Designing a minibinder against a Micromonospora DUF4259 protein

A tyrosine sits on a loop beside a stretch rich in aspartates in the target, a DUF4259 domain-containing protein from Micromonospora. The 68-residue minibinder meets this site mainly with two helices. All structures and binding effects described here are computational predictions, and none is a laboratory measurement.

Target sequence: MGAWDDGPFDNDSAADWCGDLHDADPPARPAMVRAALTTAALDTGYLDHDDAASAIAAAAIVASQMPGGEPITSPYAPDFLLAGESLDLDDDLPQLAVEALDRVLGHDSEWRSLWGEAGVSEFPQINKLRAVLSGPPELPGQIALL

Starting binder sequence: SERERERRIRRLQLDLRIKSARKFLNSGEFSESKIRRAIARLEDHRDDFVEEGLGDIREELVRRLRAL

Predicted complex (target, then binder):
């Protein structure tokens, strides 16, 4: 089966970025999450593997704080998230994360190319994150008011 | 074949680990927390180290940690 089966934190690039997040001053952490997503989402050239890996980890953090999101349990995630702390994340981050994940899976992505060359064609872990980040199915405008 | 695909996936995972470890060694940043986490990740994958000679990377990180 040609599926990417690693967790979002189970690679060294993601773990290194998580170390940066761990070392950061706590008020700076939400901006670091945004920066990782922005770097991937707005890349117009060839998205570097390490930037893609950081974006996947950042997206998993955003998703973990949303309805239907899975708790973070990886030993490579920052200790404060494992302890159950949450970050003060802006409401636009779920959409930014979706855009970042779409870019990671896009044609001009080193991450996507490397796994494709290895014979991987399915990304269920990323698709799962994307589904959580997109939120529940949209309902008539009444829900948008609530 | 599926066996060949599995070998390519394992090879890519290992290549990325080696590349990341060498990039970390060549970086100008020396955080005790990051060095300890990098050592822990290398230790979590000891079987790969024996096969690919990654022990030298771990020893160098240990030296840097002691120098802090």

Every edit is made in the binder, and each design is compared with the parent sequence, the best one up to that point.

Design 1. The edits are Q13K and D47K. In helix 1, Q13 hydrogen-bonds to target D6 and rests on W115, while D47 in helix 2 has no lasting contact. The design is expected to be a stronger binder and becomes the parent sequence. K13 stays on W115 and forms salt bridges with target D5 and D6. Both edits add positive charge, which probably suits this acidic surface.

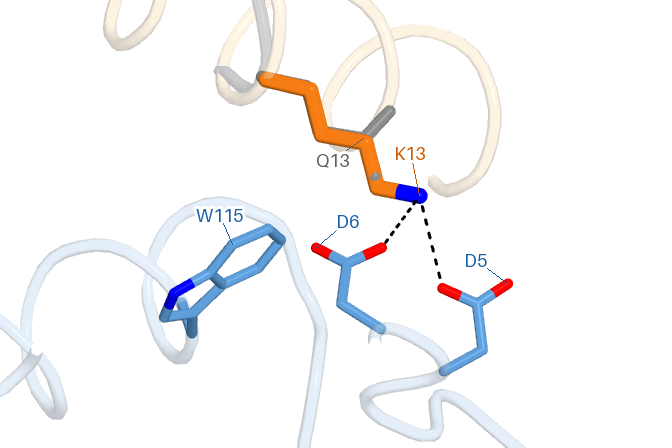
Q13K is shown beside target D5, D6 and W115, with the old side chain gray, the new one orange and target residues blue. Only one of the repeated predictions is pictured each time, with dashes for its possible hydrogen bonds; the text follows the consensus of the predictions, so the two can differ.

Design 2. I9N is paired with R41I. I9 in helix 1 lies against target V120, and R41 in helix 2 bridges to target D12 while touching A15 and Y76. The predicted effect is strongly negative. N9 only grazes the target, and I41 reaches D12 and Y76 but cannot form a salt bridge. Either loss could be responsible.

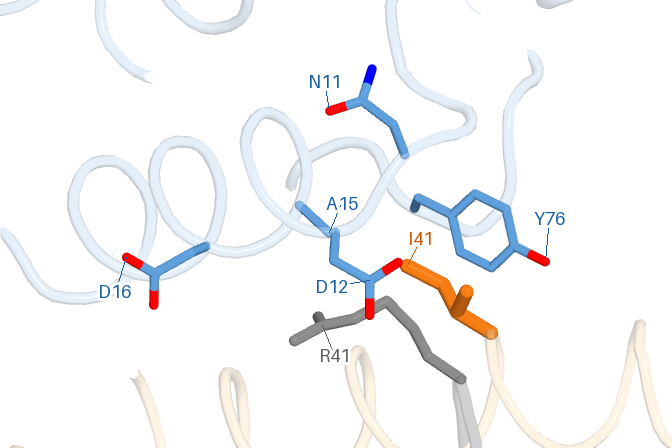
R41I is shown with target D12, A15, D16 and Y76.

Design 3. S31W replaces a loop serine that hydrogen-bonds to target D23, and R41L replaces the arginine paired with target D12. This is expected to be a much weaker binder. W31 merely leans on D23, L41 touches target N11, D12 and Y76, and binder R17 loses its own bridge to D12. Nonpolar contact seems a poor substitute for polar partners at these carboxylates.

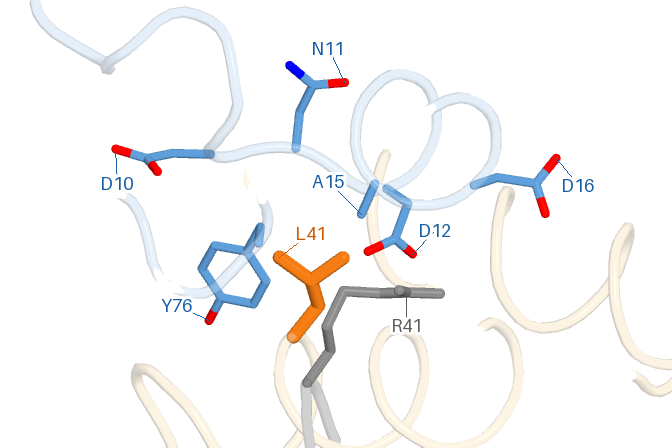
R41L appears among target N11, D12, D16 and Y76.

Design 4. K13Q removes the lysine bridging target D5 and D6, and D44H changes a helix 2 aspartate that hydrogen-bonds to target Y76. The predicted effect is negative and large. Q13 keeps only its contact with target W115, and H44 scarcely reaches Y76. Polar links vanish from both helices, which plausibly explains the decline.

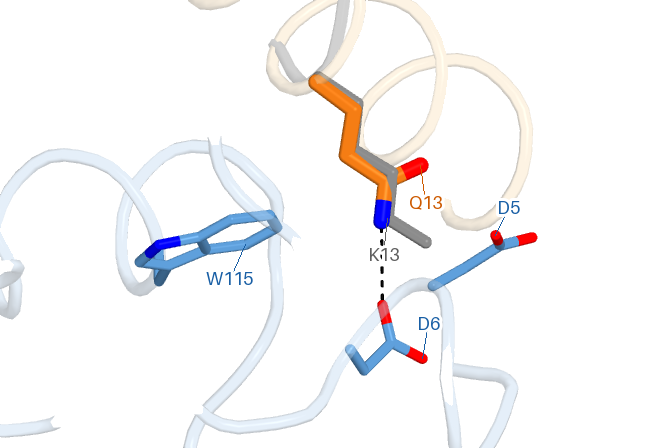
K13Q is drawn with target D5, D6 and W115.

Design 5. The edits are R8K and S33D. R8 in helix 1 touches target A118 and hydrogen-bonds to its backbone, while S33 in helix 2 hydrogen-bonds to target D23. A weaker binder is expected. K8 still touches A118 but loses the hydrogen bond, and D33 places a negative charge near D23, where repulsion is likely.

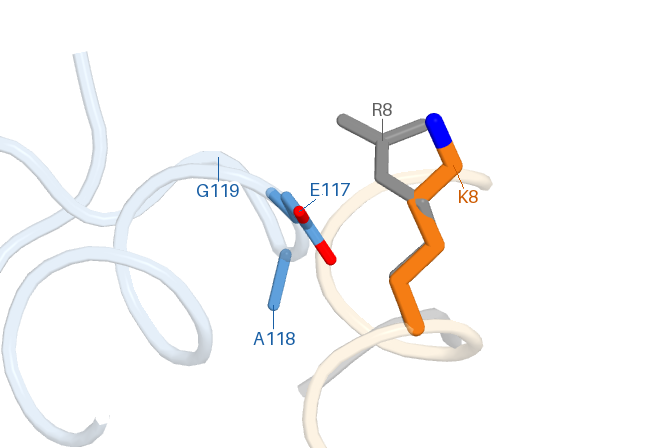
R8K is shown near target E117, A118 and G119.

Design 6. S20V changes a helix 1 serine lying against target D12, and A38K changes a helix 2 alanine with no persistent contact. The predicted effect is positive, and both edits enter the parent sequence. V20 keeps the D12 contact, while K38 bridges to target D16. Binder R41 also gains a bridge to D16 as K34 gives one up, and R37 pairs with target D23. Better charge pairing is a likely reason, though valine may contribute.

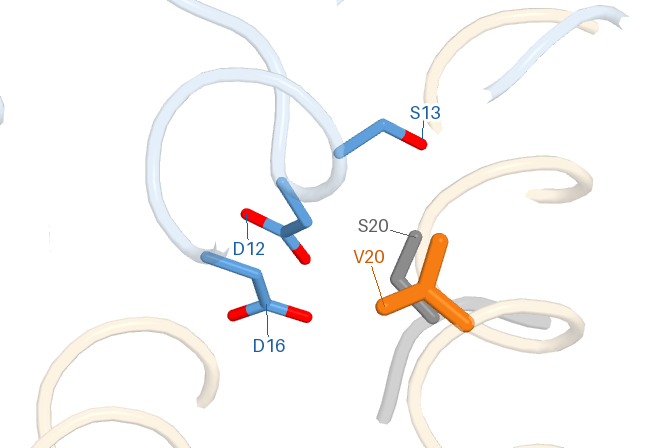
S20V is shown with target D12, S13 and D16.

Design 7. K13E alters the partner of target D5 and D6, and V20L enlarges the residue against target D12. The design is expected to be a far weaker binder. No reliable bound arrangement emerges, so its contacts cannot be read. Repulsion between E13 and the aspartates is plausible, as is crowding by leucine.

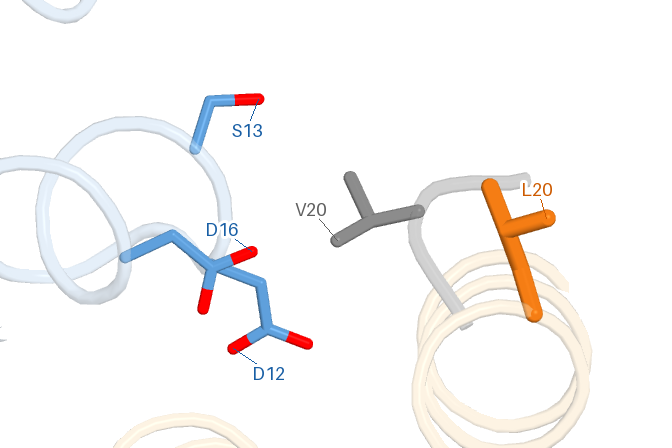
V20L, laid onto the earlier design's pose, is shown with target D12, S13 and D16.

Design 8. K38R and D44E lengthen the side chains that bind target D16 and Y76, respectively, without changing their charges. The predicted effect is sharply negative. R38 keeps the salt bridge and E44 keeps the hydrogen bond. Helix 1 contacts shuffle, with binder K13 losing target D5, but the contacts do not explain so large a drop.

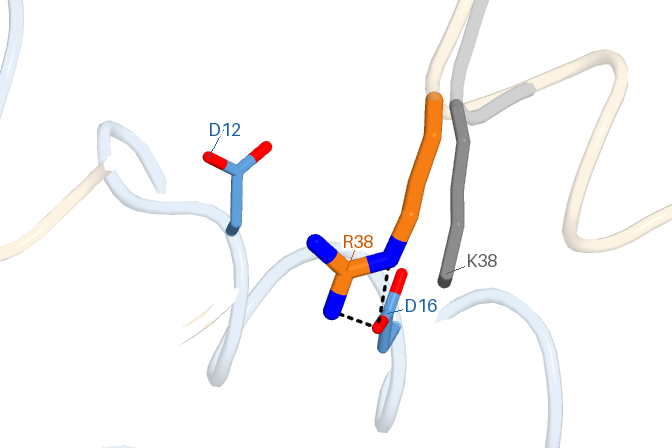
K38R is drawn beside target D12 and D16.

Design 9. R37T and R41Y replace two helix 2 arginines. R37 lies over target G19 and bridges to D23, while R41 bridges to target D12 and D16 and touches A15 and Y76. A much weaker binder is expected. T37 has no stable contact and Y41 just brushes D12, so the lost charge pairs are the probable cause.

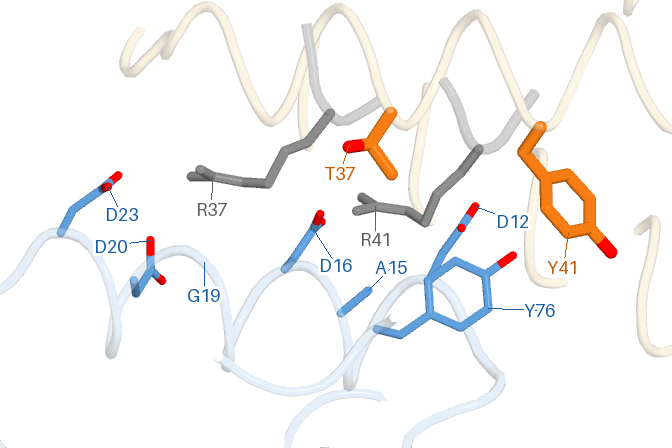
R41Y and R37T are shown with target D12, D16, D23 and Y76.

Design 10. R37S and R41H change the same partners of target D23, D12 and D16. The predicted effect is strongly negative. The binder shifts on the target, S37 hardly reaches target A15, and H41 hydrogen-bonds to D12 and touches Y76. A hydrogen bond apparently cannot make up for the reach and charge of the arginines.

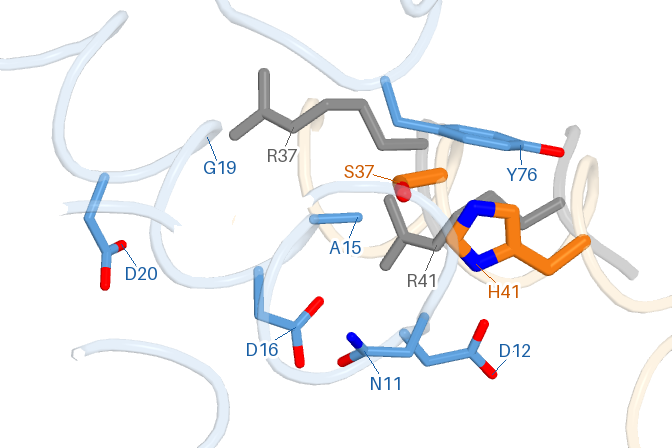
R41H and R37S appear with target D12, A15, D16 and Y76.

Design 11. K19R in helix 1 and A40K in helix 2 change residues with no sustained target contact. This design is expected to be a stronger binder, and both edits pass into the parent sequence. R19 reaches target E110 in a salt bridge, and binder I9 and L12 settle against target A118, although K13 loses its bridges. K40 stays unengaged. Arginine's reach and the added positive charge may both help.

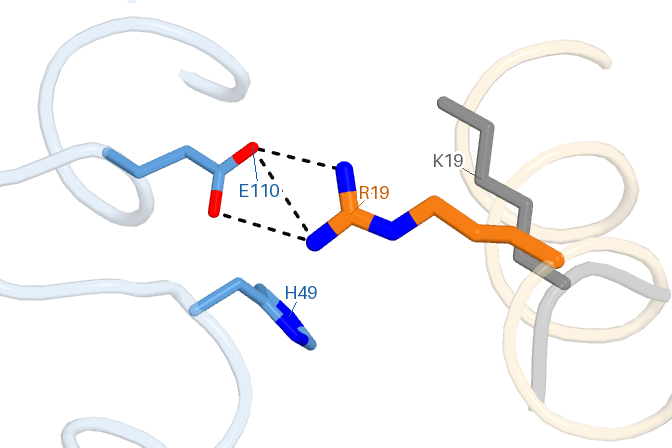
K19R is shown with target H49 and E110.

Design 12. I9L changes the residue against target A118 and V120, and K34N changes a helix 2 lysine bridging to target D20. The predicted effect is heavily negative. L9 keeps its neighbors and adds target W115, while N34 holds D20 by a hydrogen bond alone. Binder K13 regains its bridges, but R5 and R8 lose contacts. The missing charge or altered packing could be the cause.

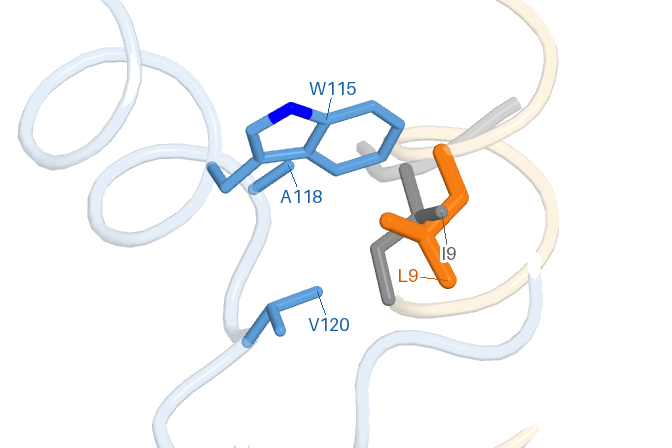
I9L is drawn among target W115, A118 and V120.

Design 13. The edits are L12I and K38F. L12 in helix 1 nestles against target L114, W115 and A118, and K38 pairs with target D16. The result is expected to be a far weaker binder. I12 no longer reaches A118, and F38 sets an uncharged ring against D16. Both changes plausibly worsen the fit.

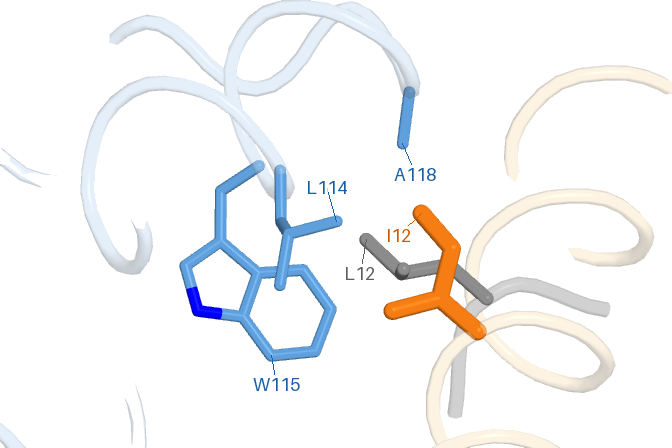
L12I is shown with target L114, W115 and A118.

Design 14. R5Y replaces a helix 1 arginine hydrogen-bonded to the backbone of target G119. R41A trims the arginine that bridges target D12 and D16 and touches W4, A15 and Y76. The predicted effect is large and negative. Y5 lies on target G2 and G119 without the hydrogen bond, and A41 is almost out of contact. Emptying so connected a position probably matters, though Y5 may share the blame.

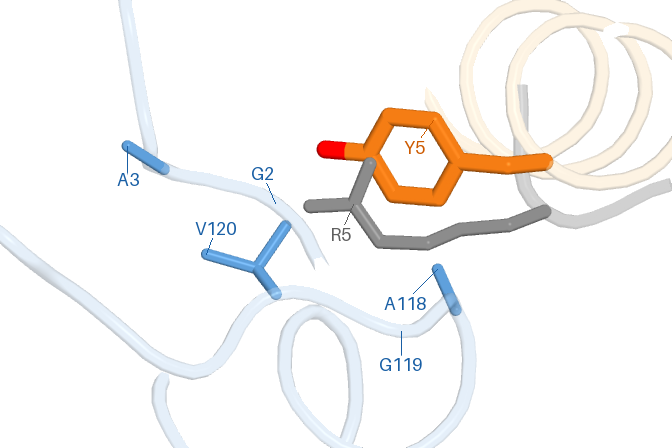
R5Y appears beside target G2, G119 and V120.

Design 15. L12F changes the leucine on target L114, W115 and A118, and D44R changes the hydrogen-bond partner of target Y76. A weaker binder is expected. F12 keeps the same neighbors, but binder R5 and I9 lose contacts nearby, perhaps displaced by the ring. R44 touches Y76 without a hydrogen bond, so extra positive charge does not guarantee a gain.

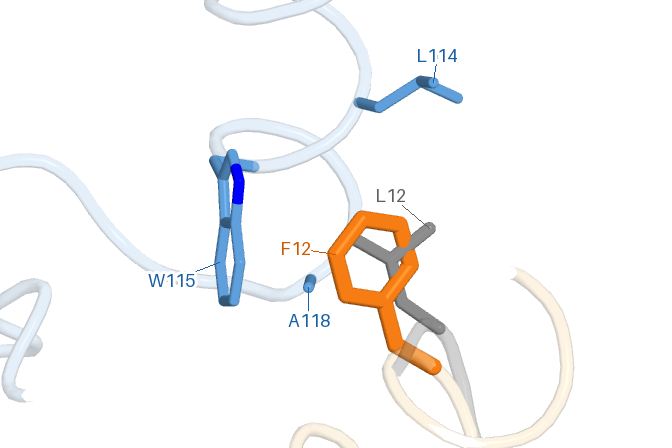
L12F is shown against target L114, W115 and A118.

Design 16. L12R changes that same nonpolar contact, and V20Y changes the valine on target D12. The predicted effect is strongly negative. R12 adds a bridge to target E117 and a hydrogen bond to the L114 backbone, while Y20 spreads across target D12, S13, D16 and D50. These added contacts do not explain the outcome, although burying charged groups may be costly.

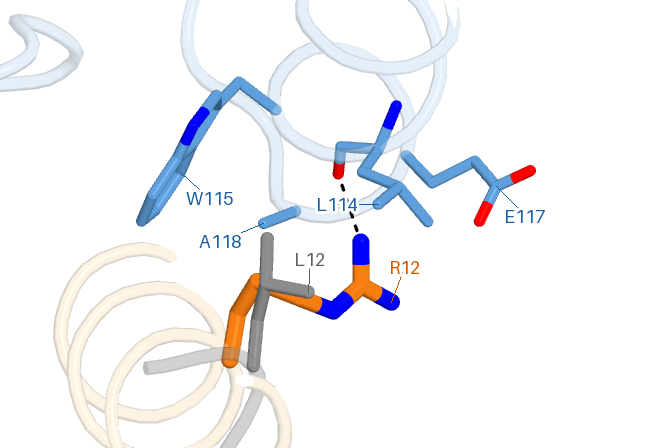
L12R is drawn with target L114, W115, E117 and A118.

The best sequence overall is design 11, carrying Q13K, K19R, S20V, A38K, A40K and D47K. It is expected to be a much stronger binder than the starting design, and its interface is modelled with confidence.

Final binder sequence: SERERERRIRRLKLDLRIRVARKFLNSGEFSESKIRRKIKRLEDHRKDFVEEGLGDIREELVRRLRAL

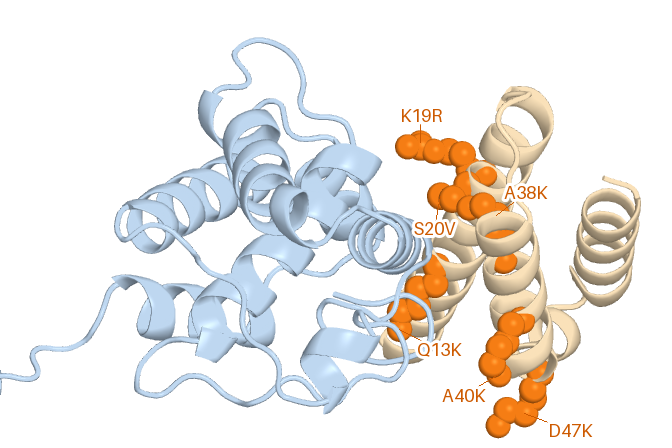
The final complex shows the target in pale blue, the binder in pale orange and side chains that differ from the start as orange spheres.

Because edits always come in pairs, preferences at single positions remain inferences. The predictions favor long, positive binder side chains facing the target's acids: R41 at D12 and D16, R17 at D12, K38 at D16, K34 at D20, R37 at D23, K23 at D50 and R19 at E110. Binder R41 has the most support, since every design replacing it is predicted to bind far more weakly.

The predictions also favor medium-sized nonpolar residues, binder I9 and L12, on the patch formed by target L114, W115, A118 and V120, with binder K13 alongside on W115. A compact valine suits binder position 20, and binder D44 and H45 supply hydrogen bonds to target Y76. They disfavor acids at binder positions 13 and 33, removing charge from the salt bridges of helix 2, and adding bulk at positions 12 and 20, even where it creates more contacts.